Mutating a nanobody against a Bacillota thioredoxin

The target was a thioredoxin from unclassified Bacillota: MKNKVMILENESQFHQMMETQNTFIMYFTTPDCGVCKVLYPRLLELHKGFDYSLLKIDASTFTELSGQYLVFAVPTVLIIHDKKEVLRESRYIDFNKIDRLLNLLSD

The starting binder was this nanobody (VHH): DVQLVESGGGVVQPGGSLRLSCVASGYTRYILITGWYRQAPGKEREKVAHITSSGATEYADSAKGRFTISRDESKNTVYLQMNSLRPEDTAAYYCRAVSSRDVDAYWGQGTLVTVSS

Here is the predicted structure of the unmutated complex.
Amino acid sequence: MKNKVMILENESQFHQMMETQNTFIMYFTTPDCGVCKVLYPRLLELHKGFDYSLLKIDASTFTELSGQYLVFAVPTVLIIHDKKEVLRESRYIDFNKIDRLLNLLSD
Amino acid sequence: DVQLVESGGGVVQPGGSLRLSCVASGYTRYILITGWYRQAPGKEREKVAHITSSGATEYADSAKGRFTISRDESKNTVYLQMNSLRPEDTAAYYCRAVSSRDVDAYWGQGTLVTVSS
Repeated sequence: MKNKVMILENESQFHQMMETQNTFIMYFTTPDCGVCKVLYPRLLELHKGFDYSLLKIDASTFTELSGQYLVFAVPTVLIIHDKKEVLRESRYIDFNKIDRLLNLLSD
Repeated sequence: DVQLVESGGGVVQPGGSLRLSCVASGYTRYILITGWYRQAPGKEREKVAHITSSGATEYADSAKGRFTISRDESKNTVYLQMNSLRPEDTAAYYCRAVSSRDVDAYWGQGTLVTVSS
């Protein structure tokens, strides 16, 4: 499966991803988040090493989805595996932990 | 954090069958994925199959149609049923589990499978 970066436009795209992909990455941002803009390129570069999709989510637009995952701060990175959240990094994102888990899952 | 013990290896003739077992102990509720890997002499270790905590499975091309991975949650055991064995299946077989608790992988000691006439 080729990795894909998707900017969420509607919730049906999220539900389709949950149904079709066993592992993917969620990145919660807002337009006002300067830190999110600075960190996004780092996440993109990390993500290139894997075949998992990266879903970028505007938390100010998708408030119900953000609430369902209890995302109250941005930036937040979630890793979804087997339909469950298995890793959460918020505000001070530990990119080494993200990289480590994705490597472990992809091996 | 997690300990894995493999069993079930042995010597069989081509066309034979073996069932490998991987028993997990310790913090097993944090295991995300359990897989079987093998390493033949002079070759790199390769994935054979894996199973997730929800039961989703994946197979290497070399295993499809001949091997089946399954799990018995009540025994914390993952199985690899190997049918129609060939000489090229000869390898040390290793169980591997990925834990979300410490974000690490754990390996068993390995069990040897020899397919020879």

The site took in the target's helical residues Lys97, Arg100, Leu101, Leu104, Leu105 and Ser106, strand residues His81, Val86 and Leu87, and loop residues Asn22, Asp82 and Asp107. At the start, the binder's CDR2 faced Asp82, CDR1 and CDR3 lay against the hydrophobic middle, and Tyr37, Lys47 and Arg96 held Asp107.

All structures and effects here came from computer predictions of the interface, and none was measured. Numbering runs sequentially along each chain, with no antibody scheme. Every mutation is in the binder, and "the parent" means the best design up to that point.

1. T52H/R96L/V103Y scored far below the parent, which was kept. No reliable pose emerged. In the parent, CDR2 Thr52 hydrogen-bonded to the target's Asp82. In CDR3, Arg96 made a salt bridge to Asp107 and a hydrogen bond to the Leu104 backbone, while Val103 packed against Lys97, Arg100 and Leu101. Leucine can make neither of Arg96's polar bonds, and the two rings may have been too bulky, but the blame could not be divided.

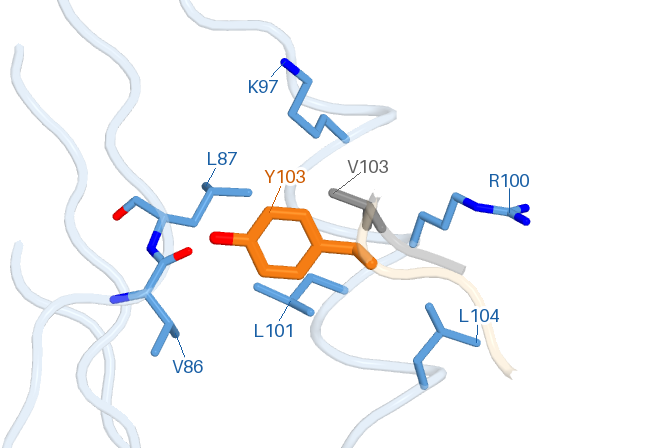
V103Y laid onto the parent's pose near target Lys97, Arg100 and Leu101, with the old side chain gray, the new one orange and target residues blue. These views use one predicted model apiece and draw its polar contacts as dashes; the description keeps to bonds found in a majority of the models.

2. S54K/S100T/D104G scored below the parent and was dropped. Its placement was uncertain too. CDR2 Ser54 had bonded to the target's Asp82 through both backbone and side chain, CDR3 Ser100 had grazed Val86, and Asp104 had paired with Arg100. Lysine complements an aspartate in charge, but may have been too long to replace serine's close hydrogen bond.

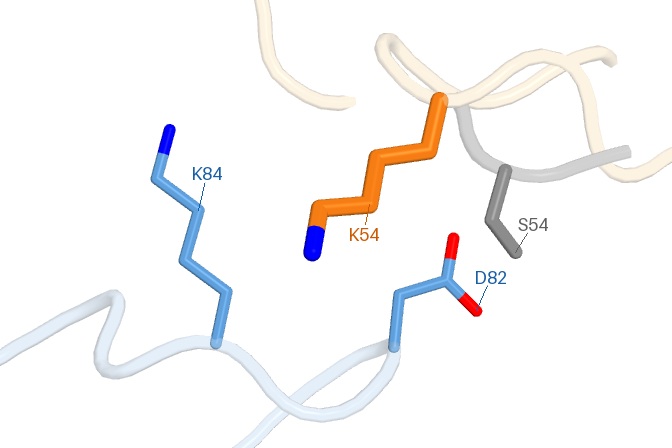
S54K beside target Asp82 and Lys84.

3. S53R scored above the parent and replaced it. The serine in CDR2 had hydrogen-bonded to the target's Asp82 and Lys84. Arginine lost both bonds and put its positive charge close to Lys84. These contacts did not explain the gain, but they showed that the serine's bonds were dispensable in the model.

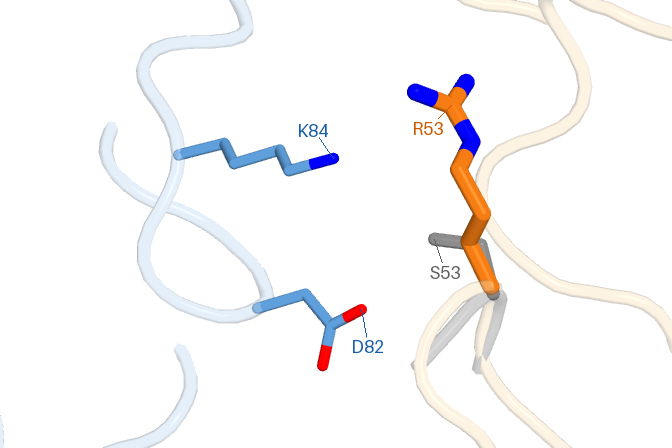
S53R with target Asp82 and Lys84.

4. R53K/A56V came in above the parent, and both mutations were carried forward. Lys53 only brushed the target's Asp82, and the close approach to Lys84 was gone. Also in CDR2, Val56 lightly touched Asn22 and Asp82, where alanine had made no lasting contact. The binder's Leu32 gained packing on His81. Less repulsion or a snugger fit could have helped.

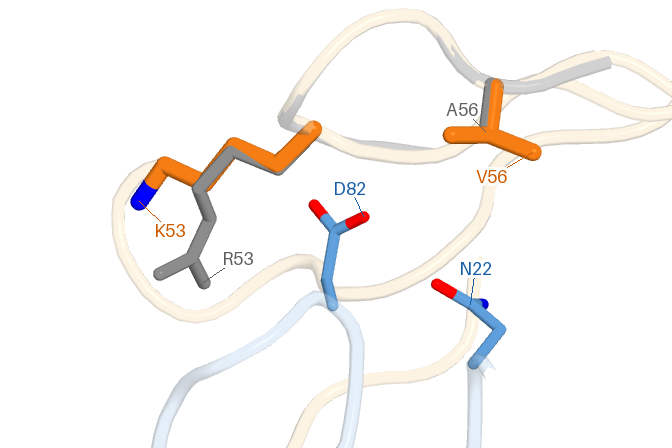
R53K/A56V near target Asn22 and Asp82.

5. L32V/I33L/D104A scored above the parent and became the new one. In CDR1, Leu32 had packed on the target's His81, Val86 and Leu105. The smaller valine kept only His81 but added a backbone hydrogen bond to it. Leu33 kept isoleucine's contact with Leu105 and gave up His81. Ala104 lost the salt bridge to Arg100 and just grazed the target's Leu104. Meanwhile the binder's Thr52 began packing on Asp82, and Ser100 on Val86. The loops may have settled into a better fit that outweighed the lost bridge.

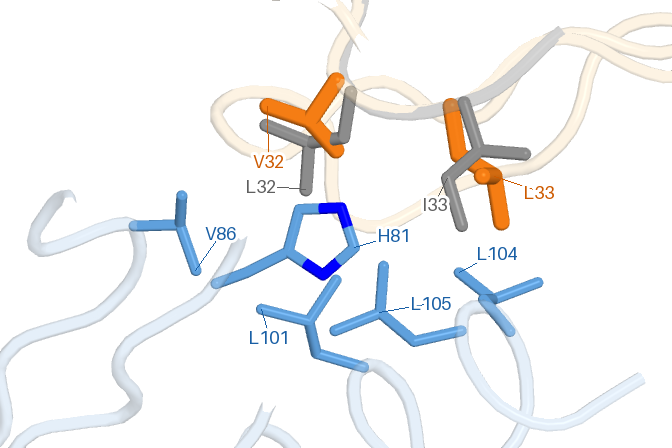
L32V/I33L against target His81, Val86 and Leu105.

6. T52E/S54D/R96H fell far below the parent and was discarded. The model could not place it with confidence. Two hydroxyls that had bonded to the target's Asp82 became carboxylates, which would be expected to repel it. Histidine, shorter than arginine and mostly neutral, was also a poor candidate for the salt bridge to Asp107.

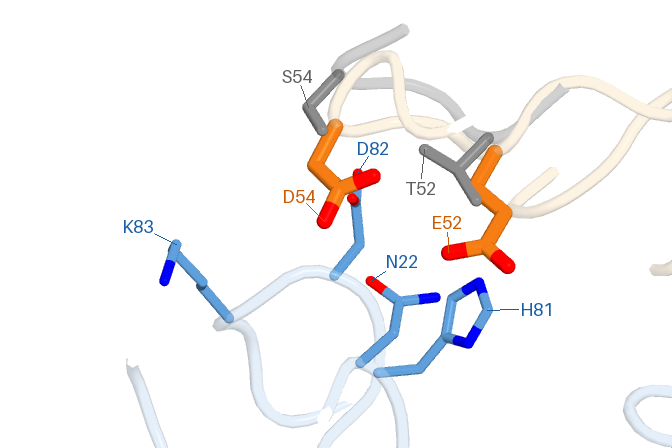
T52E/S54D laid onto the parent's pose around target His81 and Asp82.

7. V103I/A104T scored about level with the parent, which stayed. Ile103 reproduced valine's packing on the target's Lys97, Arg100 and Leu101, along with its backbone bond to Arg100. Thr104 gained a hydrogen bond to Arg100, while the binder's Ser100 lost its packing on Val86. The extra polar contact brought no net benefit.

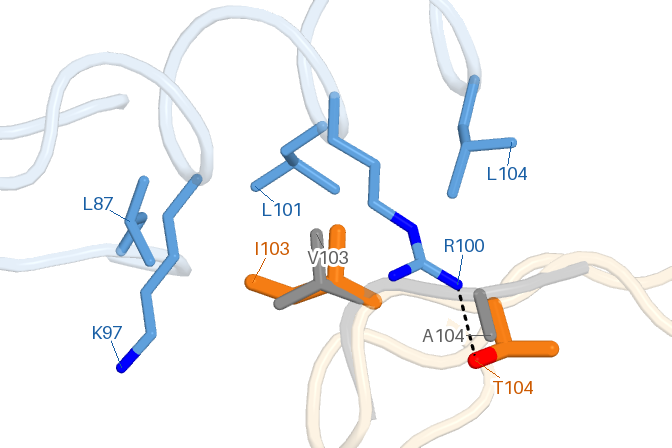
V103I/A104T beside target Lys97, Arg100, Leu101 and Leu104.

8. V103I alone also tied with the parent, more or less, and was not adopted. Isoleucine packed on the same three target residues, this time without the backbone bond to Arg100. The patch, formed by Leu101 and the greasy stems of Lys97 and Arg100, apparently accepted either beta-branched hydrophobe.

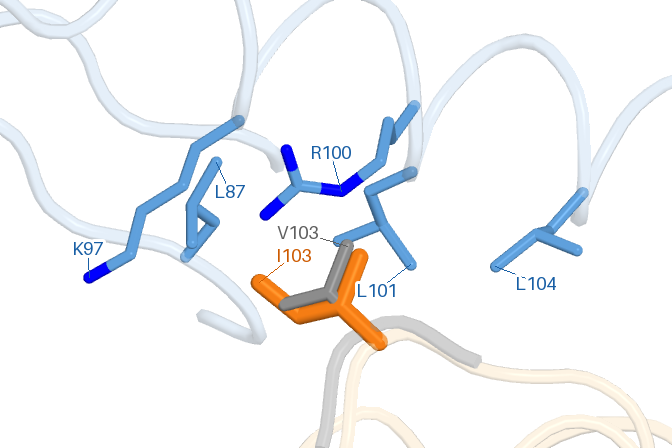
V103I against target Lys97, Arg100 and Leu101.

9. L33Y/V103E/A104T scored far below the parent and was set aside. It gave no dependable pose. Since A104T had been tolerated in variant 7, suspicion fell on the other two mutations. Tyrosine may have crowded the spot where Leu33 met the target's Leu105. Glu103 might look suited to Lys97 and Arg100, but it would put a charge where valine had made nonpolar contact.

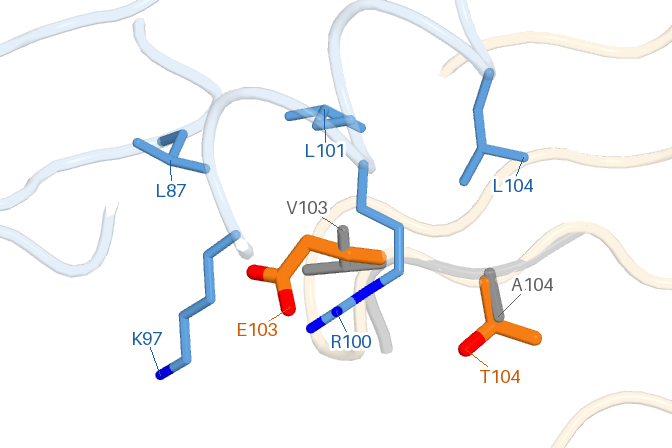
V103E/A104T laid onto the parent's pose near target Lys97, Arg100 and Leu101.

10. K53R/D102P/V103I scored above the parent, and all three mutations were retained. Arg53 brushed the target's Asp82 as lysine had. Ile103 kept the usual packing without the backbone bond, and neither aspartate nor proline at CDR3 position 102 made steady contact. The contacts therefore offered little explanation. V103I had been neutral alone, so proline stiffening the loop, or the added net positive charge, was a plausible but unproven cause.

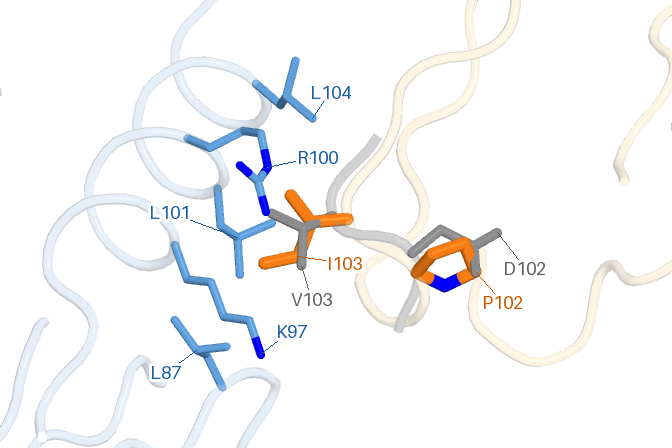
V103I and D102P near target Lys97, Arg100 and Leu101.

11. T52I/V56F/V98I landed far below the parent and was not kept. Ile52 packed on the target's Asn22 and Asp82 but lost threonine's hydrogen bond, although Arg53 gained a backbone bond to Asp82. Phe56 only skimmed Asn22, and CDR3 Ile98 packed on Leu104 as valine had. The likeliest cost was replacing a hydroxyl partner of the carboxylate with a nonpolar group, though added bulk could also have mattered.

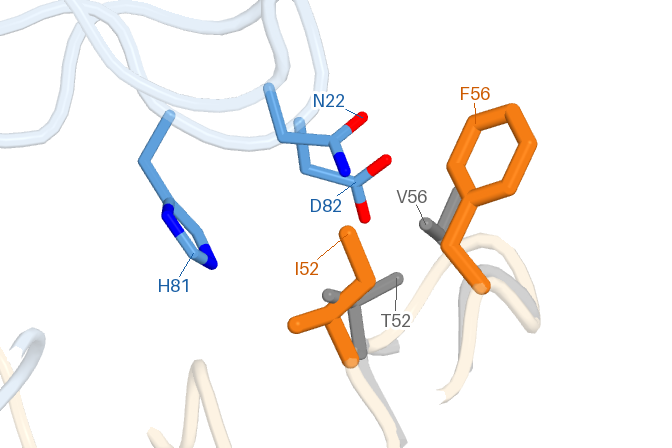
T52I/V56F near target Asn22, His81 and Asp82.

12. With V56T/I103Q/A105M, the score dropped far below that of the parent, which stood. Thr56 kept valine's light contacts. Gln103 retained the packing, bonded to the target's Lys97 backbone and restored the backbone bond to Arg100. CDR3 Met105 packed on Leu104, which alanine had only grazed. The added contacts did not account for the loss, though partly burying a polar amide may have cost more than its bond returned.

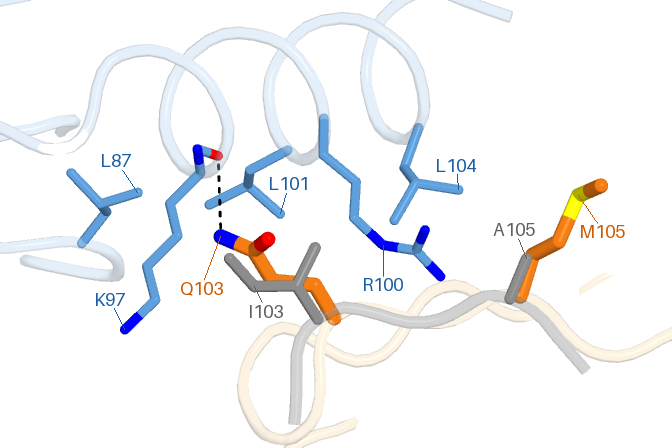
I103Q/A105M beside target Lys97, Arg100, Leu101 and Leu104.

13. V32W/R53K/I103L scored far below the parent and went no further. Trp32 spread over the target's His81, Lys84 and Val86 but lost the backbone bond to His81. Lys53 still brushed Asp82, and Leu103 kept isoleucine's packing while regaining the backbone bond to Arg100. Lysine had served at 53 in earlier parents, so the large indole displacing CDR1 seemed a likelier cause, with leucine's different shape another possibility.

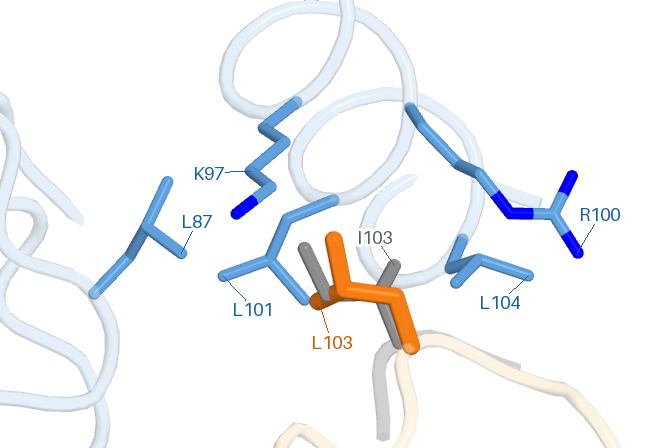
I103L against target Lys97, Arg100 and Leu101.

14. R53L/S54D/V56I finished far below the parent, so the parent remained. Leu53 made a backbone bond to the target's Asp82, and Ile56 packed on Asn22. Asp54 kept its backbone bond and packed on Asp82, but traded serine's side-chain hydrogen bond for two negative charges close together. Repulsion was the natural reading, consistent with variant 6, though S54D was never tested alone.

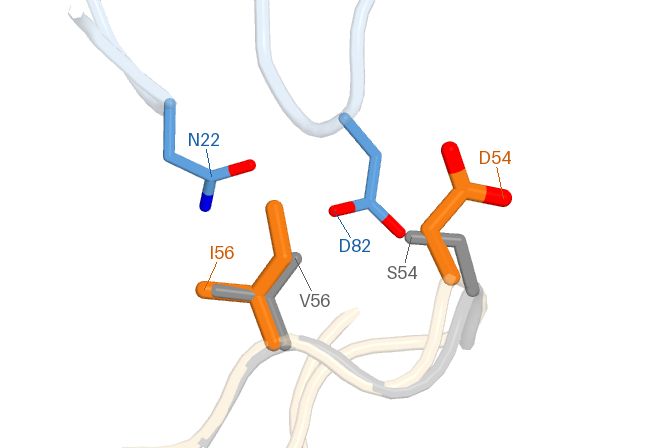
S54D/V56I next to target Asn22 and Asp82.

15. L33H/S100G also scored far below the parent and was dropped. His33 still packed on the target's Leu105 and added a hydrogen bond to His81, but the binder's Val32 lost its backbone bond to His81 while gaining contact with Val86. Gly100 only grazed Val86 and Leu101, where serine had packed on Val86. A polar ring on a leucine surface, a looser CDR3, or both could have been responsible.

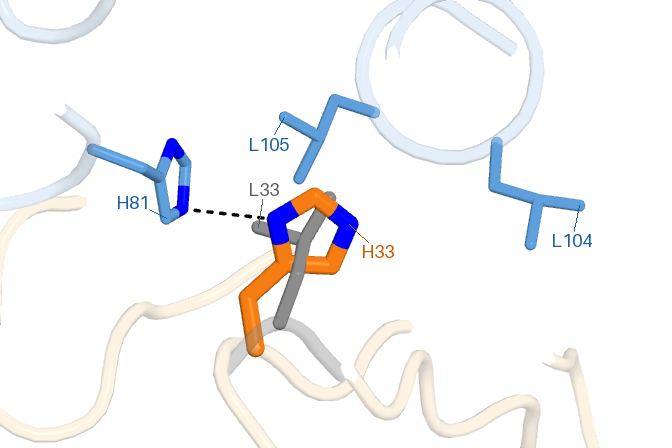
L33H beside target His81, Leu104 and Leu105.

16. V98E by itself scored far below the parent and was rejected. No trustworthy pose remained. Val98 had packed on the target's Leu104, and a carboxylate there would probably have had to shed water with no charge partner to compensate. As a single mutation, it tied the loss directly to this position.

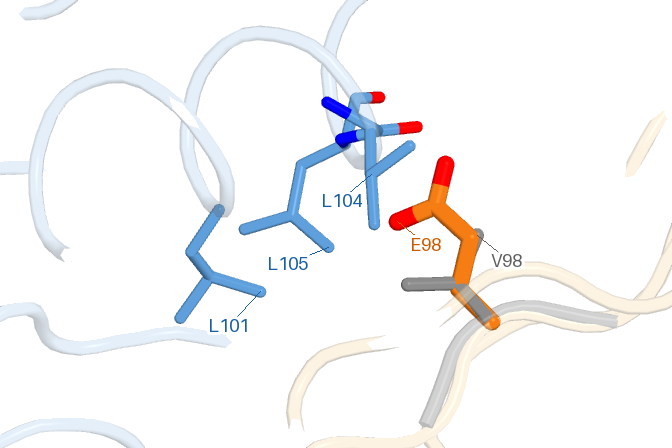
V98E laid onto the parent's pose by target Leu101, Leu104 and Leu105.

The best design was variant 10, which scored far above the start and had a confidently predicted interface. It carried L32V/I33L/S53R/A56V/D102P/V103I/D104A: DVQLVESGGGVVQPGGSLRLSCVASGYTRYIVLTGWYRQAPGKEREKVAHITRSGVTEYADSAKGRFTISRDESKNTVYLQMNSLRPEDTAAYYCRAVSSRPIAAYWGQGTLVTVSS

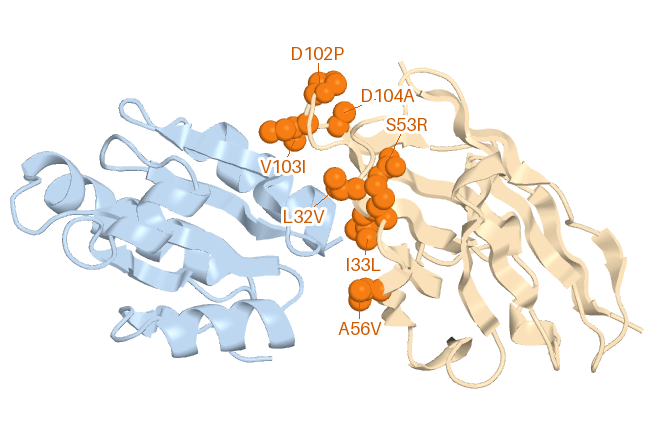
The final complex, with the target pale blue, the binder pale orange and side chains that differ from the start as orange spheres.

For this target, the predictions favor a compact hydrophobic center between two polar anchors. In the center, they favor the binder's Val32 with its backbone bonded to His81, Leu33 on Leu105, Val98 on Leu104, Ser100 on Val86, and valine or isoleucine at 103 against Lys97, Arg100 and Leu101. One anchor is the target's Asp82, met by the small hydroxyl side chains of Thr52 and Ser54. The other is Asp107, met by Arg96's salt bridge and by backbone-directed hydrogen bonds from framework Tyr37 and Lys47. Around the edge, arginine or lysine at 53, valine at 56 and proline at 102 accompanied gains, and position 104 needed no salt bridge.

The predictions argue most directly against glutamate at 98. From combined mutations only, they also disfavor acids facing Asp82, replacing Thr52 or Arg96, rings at 32 or 33, and polar side chains at 103. Extra contacts or hydrogen bonds were not in themselves a sign of stronger predicted binding.